Biochemist: The site on this Bdellovibrionales asparaginase mixes exposed hydrophobic side chains with charges of both signs and a stretch of strand backbone. A nanobody has to cover the greasy parts without leaving buried polar groups unpaired.

The target sequence is: MNERRCIKVLTTGGTFEKTYLEREGELKNQGSRIQRYILPKLRLPCVDVQVIEVLAIDSLLMDDSHRKLVSEAIAKESADGWPLLVVHGTDTMDQTMVYCEREHLQFSVPVVFTGAMKPVGFEDSDAIQNFTEALYATQILQPGLYLSFHGNLFEGSAIRKNRELGTFEKVQRQ

The starting nanobody is: EVQLVESGGGLVQAGGSLRLSCVASGISLGSPSQAWYRQPPGNERDWVATIFRTQESYADSVKGRFTVSRDNAKNTLYLQMNSLEPEDTATYYCWDQQYYIWGQGTLVTVSS

Predicted structure:
Amino acid sequence: MNERRCIKVLTTGGTFEKTYLEREGELKNQGSRIQRYILPKLRLPCVDVQVIEVLAIDSLLMDDSHRKLVSEAIAKESADGWPLLVVHGTDTMDQTMVYCEREHLQFSVPVVFTGAMKPVGFEDSDAIQNFTEALYATQILQPGLYLSFHGNLFEGSAIRKNRELGTFEKVQRQ
Amino acid sequence: EVQLVESGGGLVQAGGSLRLSCVASGISLGSPSQAWYRQPPGNERDWVATIFRTQESYADSVKGRFTVSRDNAKNTLYLQMNSLEPEDTATYYCWDQQYYIWGQGTLVTVSS
């Protein structure tokens, strides 16, 4: 019961959509929203959470060089055997997951992607829900690549954002 | 009894420096993670800096000006604040992740 576990959170900065009405100071801190809005609200007496900033970019602006940095960070940070939680913007999360799956023949730890449809800091944001579900999932999953989102767990990269429902769904691949 | 006590706040002119201390009792600060937050007047609490084991991270607004450090022998977390600006005016809090405890805060006022 006294064993402490370490989980690494890799951030890309694209989880939190910009709004033109946000105060200037809040906009300047976009890459640090997990530290500001999530971690100080969580009770984690047995889990050490390390936040590692990989990128600070909107997922719509990502190209393959950015997705390569995410893939390389996953490889680097998984080396010590601790599970990974990847916080990523929802618009091109599937593209990054496909890229990472292509680059990694096997994942040595659970790697769980998540994000938010509404930025953390808004009262009705889904960010805290998705973060806590994904954090728990990293503790119980076998090594592999996953998406945890809105109470659903997807294994692998065969996923798609359903913009009408505002969530993710499984994609049939040929 | 477990507590964190901040000190070292005060009034300082813009461009000046202050060093904040956070002394822990009833717990050890050696590991895992401690952080500094600040609450500007009339605003929400904002993240400043985190030390996770030996790794430091900083909010963009303070990078290059502030340094977080920990002295495990003294069970004390520090925040060295240089090149202070009026926008740094806030009550500064230390926070421990493992025990989920906050200090009572120390006020820093930066005058122009």

Structural biologist: Every structure and effect here is predicted, with no measured binding data involved. Numbering runs sequentially along each chain, without an antibody scheme. Each candidate is compared with its parent, the best design so far.

Biochemist: In the nanobody's CDR3, Gln97 hydrogen-bonds to the backbone of target Val49. Does Q97E reduce the hold on the target?

Structural biologist: Yes, the predicted hold is much reduced, and no reliable pose emerges. Glutamate cannot donate a hydrogen bond as the amide can, and it brings negative charge near target Asp48. Either could be responsible.

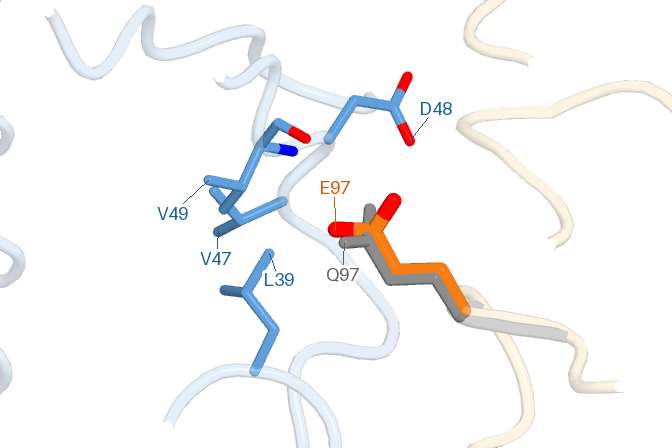
Q97E laid onto the parent's pose near target Asp48 and Val49, with the old side chain gray, the new one orange and target residues blue. Only one of the repeated predictions is pictured each time, with dashes for its possible hydrogen bonds; a bond that most other predictions lack is treated as absent in the text.

Biochemist: Its neighbour Gln98 rests against target Arg4. Does Q98R leave binding intact?

Structural biologist: Yes, and predicted binding improves. Arg98 still lies against Arg4 and adds a salt bridge to target Asp48, which apparently outweighs the repulsion between the arginines. This candidate becomes the parent.

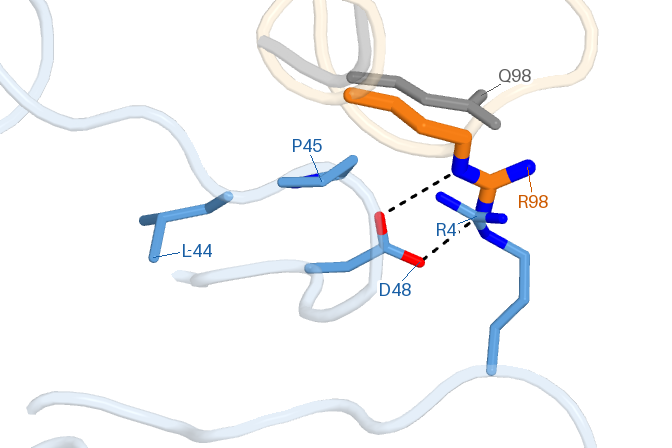
Q98R with target Arg4 and Asp48.

Biochemist: In CDR2, Phe52 covers target Cys6, Asp48, Val49 and Gln50. State whether F52L is favourable or unfavourable.

Structural biologist: Strongly unfavourable, as modelled. Leucine reaches Asp48 and Gln50 but misses Cys6 and Val49. Elsewhere, the Gln97 hydrogen bond and Arg98 salt bridge disappear, and nanobody Asp60 approaches target Glu53, a like charge. The broad, flat ring probably seats the nanobody on these strands in a way leucine cannot.

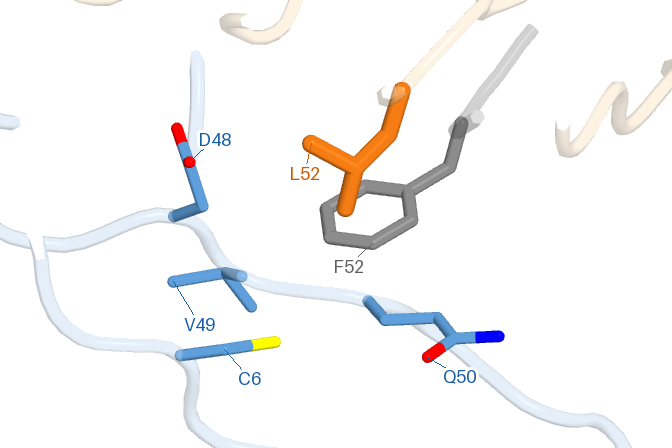
F52L with target Cys6, Asp48, Val49 and Gln50.

Biochemist: The next candidate pairs F52S with Y100V. Besides Phe52, it replaces CDR3's Tyr100, which hydrogen-bonds to the backbone of target Pro40 and lies against Pro40, Leu42 and Arg43. Is the hold reduced?

Structural biologist: Yes, sharply in the prediction, with no dependable placement. Both aromatic rings give way to small side chains, so lost contact surface is a likely cause, though I cannot divide the blame.

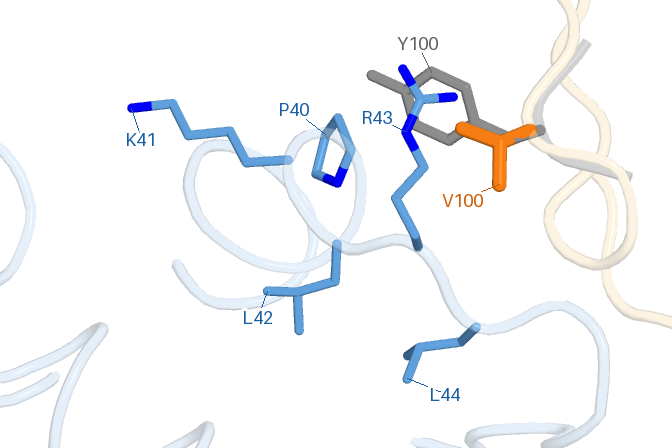
Y100V with target residues Pro40 through Leu44.

Biochemist: Back in CDR2, Gln55 hydrogen-bonds to target Gln50 and the backbone of Val51, while Ser57 grazes target Gln35. Do Q55R and S57I together leave binding intact?

Structural biologist: No, predicted binding is badly impaired. Arg55 only brushes Gln50 and Ile52, and Ile57 only brushes Gln35 and Val51. In this pose the hydrogen bonds go without replacement, which may explain the loss, but that is no verdict on either substitution alone.

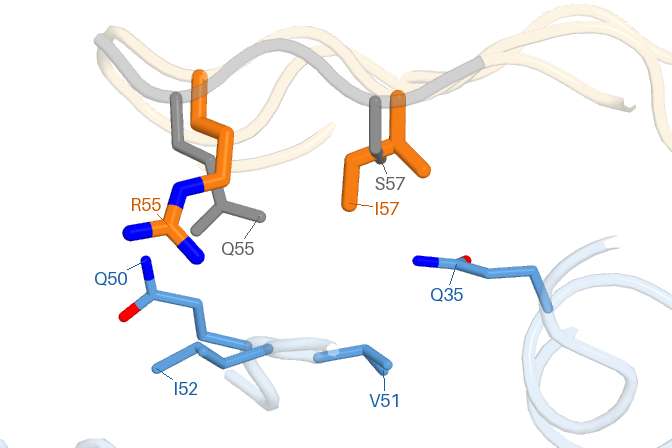
Q55R and S57I with target Gln35, Gln50, Val51 and Ile52.

Biochemist: Ser33 in CDR1 has no persistent contact with the target. Is S33V favourable or unfavourable?

Structural biologist: Very unfavourable, by the prediction. The nanobody shifts and Val33 meets target Ser108. Framework Trp47 loses target Ser32 and Arg36, and Phe52 loses Asp48. A branched side chain might disturb the neighbouring loops, but the contacts do not show why the pose moves.

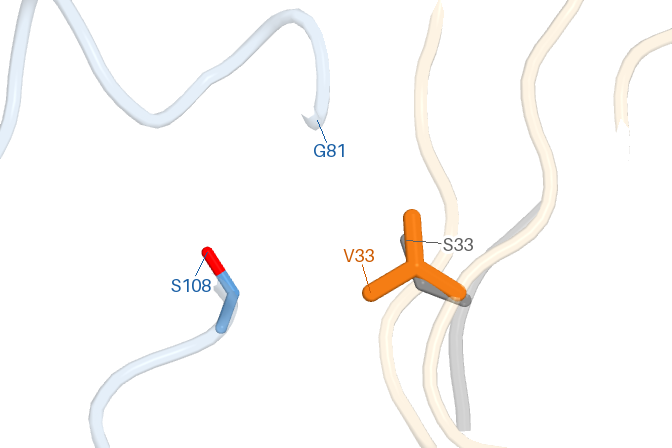
S33V near target Gly81 and Ser108, with the parent laid onto the new pose.

Biochemist: CDR1's Pro32 sits against target Asp48, which Phe52 also touches. Does P32R with F52Y weaken the hold?

Structural biologist: Yes, the computed hold is far weaker, and the pose is uncertain. Arginine might seem suited to Asp48, but removing proline could loosen the loop, and tyrosine adds a hydroxyl that needs accommodating. These effects cannot be separated here.

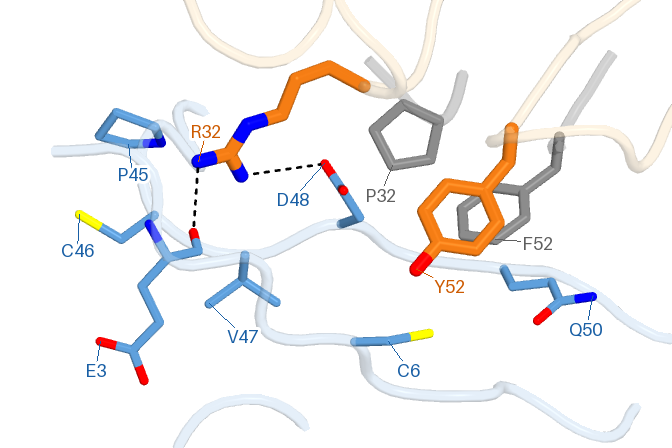
P32R and F52Y with target residues including Cys6, Asp48 and Gln50.

Biochemist: F52Y also comes paired with R53S. In the parent, CDR2's Arg53 just skims target Cys6, beside Phe52. Does binding stay intact?

Structural biologist: No, it is predicted to suffer heavily. Tyr52 keeps Gln50 and hydrogen-bonds to target Gln35 and the Val51 backbone, but leaves Cys6, Asp48 and Val49. Ser53 makes no lasting contact, and both Pro32 and Arg98 lose Asp48. The new hydrogen bonds seem a poor trade for that grip, although either substitution could drive the change.

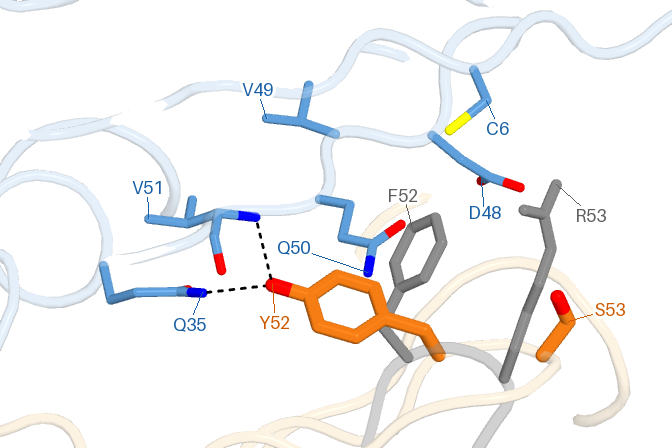
F52Y and R53S with target Cys6, Gln35 and Asp48 through Val51.

Biochemist: Trp95 in CDR3 lies against target Leu39 and Pro40. State which way W95V goes.

Structural biologist: It is strongly unfavourable in the model, which finds no convincing pose. Valine is hydrophobic too, but is probably too short to cover this patch as the indole does.

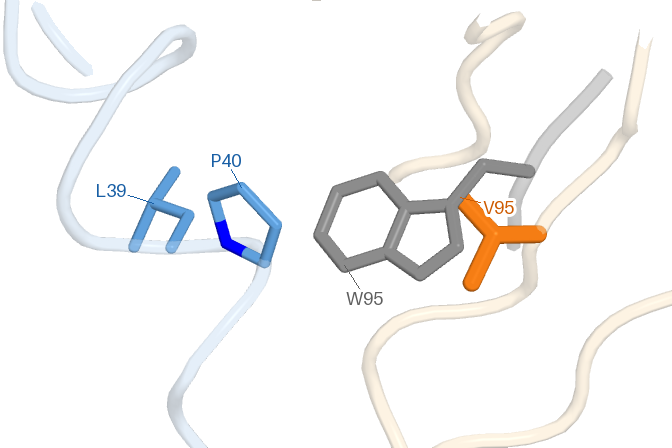
W95V with target Leu39 and Pro40.

Biochemist: In the parent, Gln97 touches target Val49 and bonds to its backbone, while Tyr100 does the same at Pro40. Does Q97I with Y100L reduce the hold?

Structural biologist: Yes, the predicted hold drops steeply, with no trustworthy arrangement. Neither new side chain can hydrogen-bond, so the pair may strand target backbone groups without partners. Their individual costs are unknown.

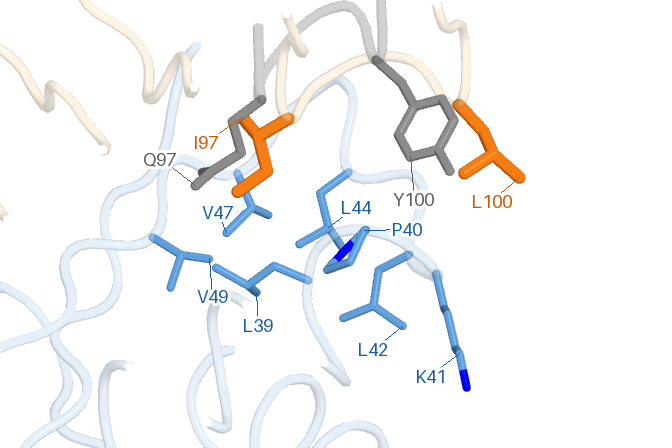
Q97I and Y100L with target residues including Pro40, Leu42 and Val49.

Biochemist: Trp95 covers target Leu39 and Pro40, and Arg98 pairs with target Asp48. Do W95E and R98K leave binding intact?

Structural biologist: No, modelled binding is severely impaired and no pose is credible. Lysine keeps the positive charge, whereas glutamate puts a charge against a hydrophobic patch. I suspect W95E, given the valine result, but lysine is not tested alone.

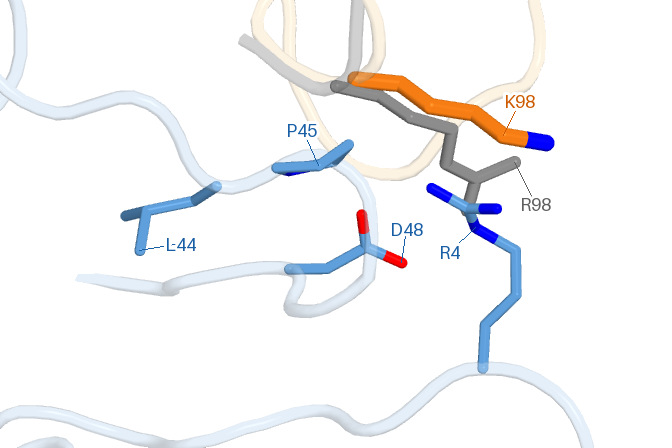
R98K laid onto the parent's pose near target Arg4 and Asp48.

Biochemist: Next come F52L and Q55G, replacing the ring over target Val49 and the amide bonded to Gln50 and Val51. Favourable or unfavourable?

Structural biologist: Highly unfavourable, as computed, with the placement unresolved. F52L already does badly alone. Glycine removes a side chain and may make CDR2 floppier, but any added cost is unclear.

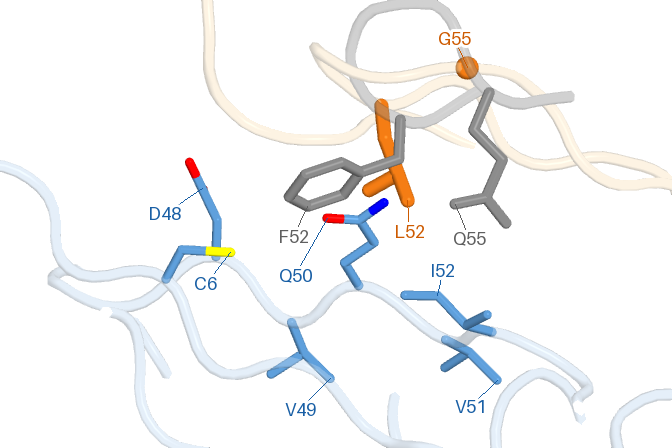
F52L and Q55G with target Cys6 and Asp48 through Ile52.

Biochemist: Thr50 in CDR2 makes glancing contact with target Gln35. Does T50Q, combined with F52Y at the ring over the strands, loosen the hold?

Structural biologist: Yes, greatly in the prediction, and no clear binding mode appears. The longer glutamine could crowd the interface. Every candidate with Tyr52 does poorly, which casts suspicion on the hydroxyl, though each carries another substitution.

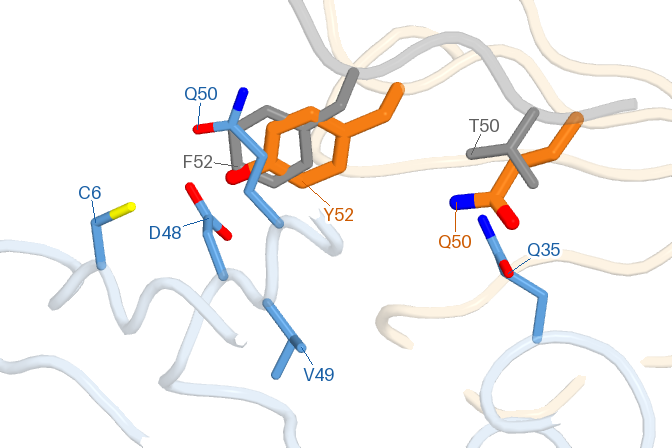
T50Q and F52Y with target Cys6, Gln35 and Asp48 through Gln50.

Biochemist: W95F and R98Y replace the indole on target Leu39 and Pro40 and the arginine at target Asp48. Is binding left intact?

Structural biologist: No, it is expected to be far poorer, with no secure pose. Phenylalanine offers a smaller ring and tyrosine cannot form the salt bridge. Both could contribute, so whether phenylalanine alone would serve remains open.

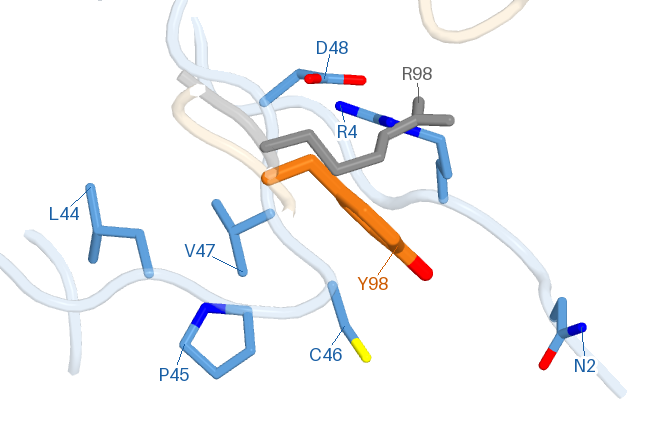
R98Y with target residues including Arg4 and Asp48.

Biochemist: Gln34 in CDR1 makes no regular target contact, and Gln55 hydrogen-bonds to target Gln50 and the Val51 backbone. State whether Q34L with Q55R is favourable or unfavourable.

Structural biologist: Favourable in the prediction, and this candidate becomes the parent. Arg55 gives up those hydrogen bonds, but lies against target Ile52 and forms a salt bridge with Glu77. Leu34 still has no stable target contact. The bridge is a plausible source of the gain, yet Q55R does badly alongside S57I, where the bridge is absent. Leu34 may help from within the nanobody, or Ile57 may be the obstacle, so the credit belongs to the pair.

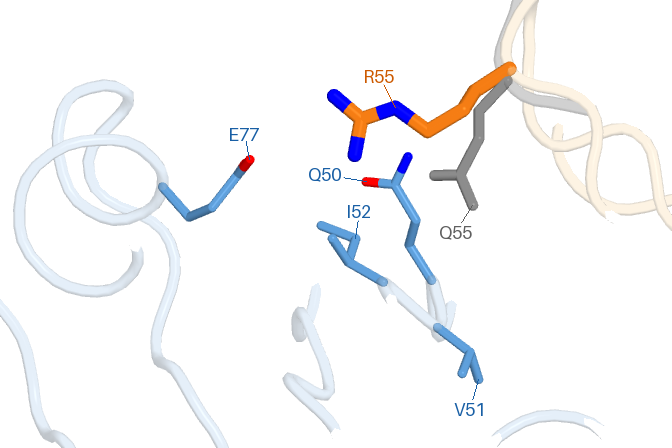
Q55R with target Gln50, Val51, Ile52 and Glu77.

Biochemist: Which design is best overall?

Structural biologist: The one carrying Q34L, Q55R and Q98R. It is predicted to be far better than the start, with moderate confidence in its interface.

Its sequence is: EVQLVESGGGLVQAGGSLRLSCVASGISLGSPSLAWYRQPPGNERDWVATIFRTRESYADSVKGRFTVSRDNAKNTLYLQMNSLEPEDTATYYCWDQRYYIWGQGTLVTVSS

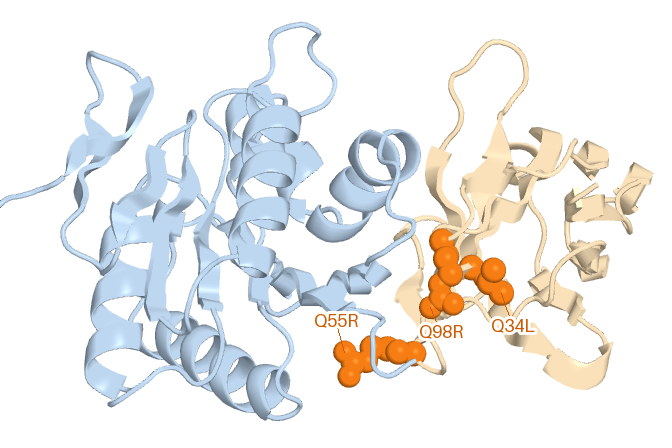
The final complex, with the target pale blue, the nanobody pale orange and side chains that differ from the start as orange spheres.

Biochemist: What does this target want from a binder?

Structural biologist: The predictions favour large aromatic side chains at the centre: Phe52 across target Cys6 and Asp48 through Gln50, and Trp95 over Leu39 and Pro40. They favour hydrogen bonds to the target backbone, from Gln97 to Val49 and, on evidence from paired substitutions only, from Tyr100 to Pro40. Around these, they favour arginines that reach target carboxylates: Arg98 to Asp48 and, in company with Leu34, Arg55 to Glu77.

The modelled framework contributes too, although no candidate varies it. Tyr37, Asp46 and Trp47 meet the target helix around Gln35 and Arg36, and Trp102 rests on Pro40.

The predictions argue against shrinking the aromatic side chains, placing an acid at nanobody position 97, or putting valine at position 33, even though the serine there has no lasting contact with the target.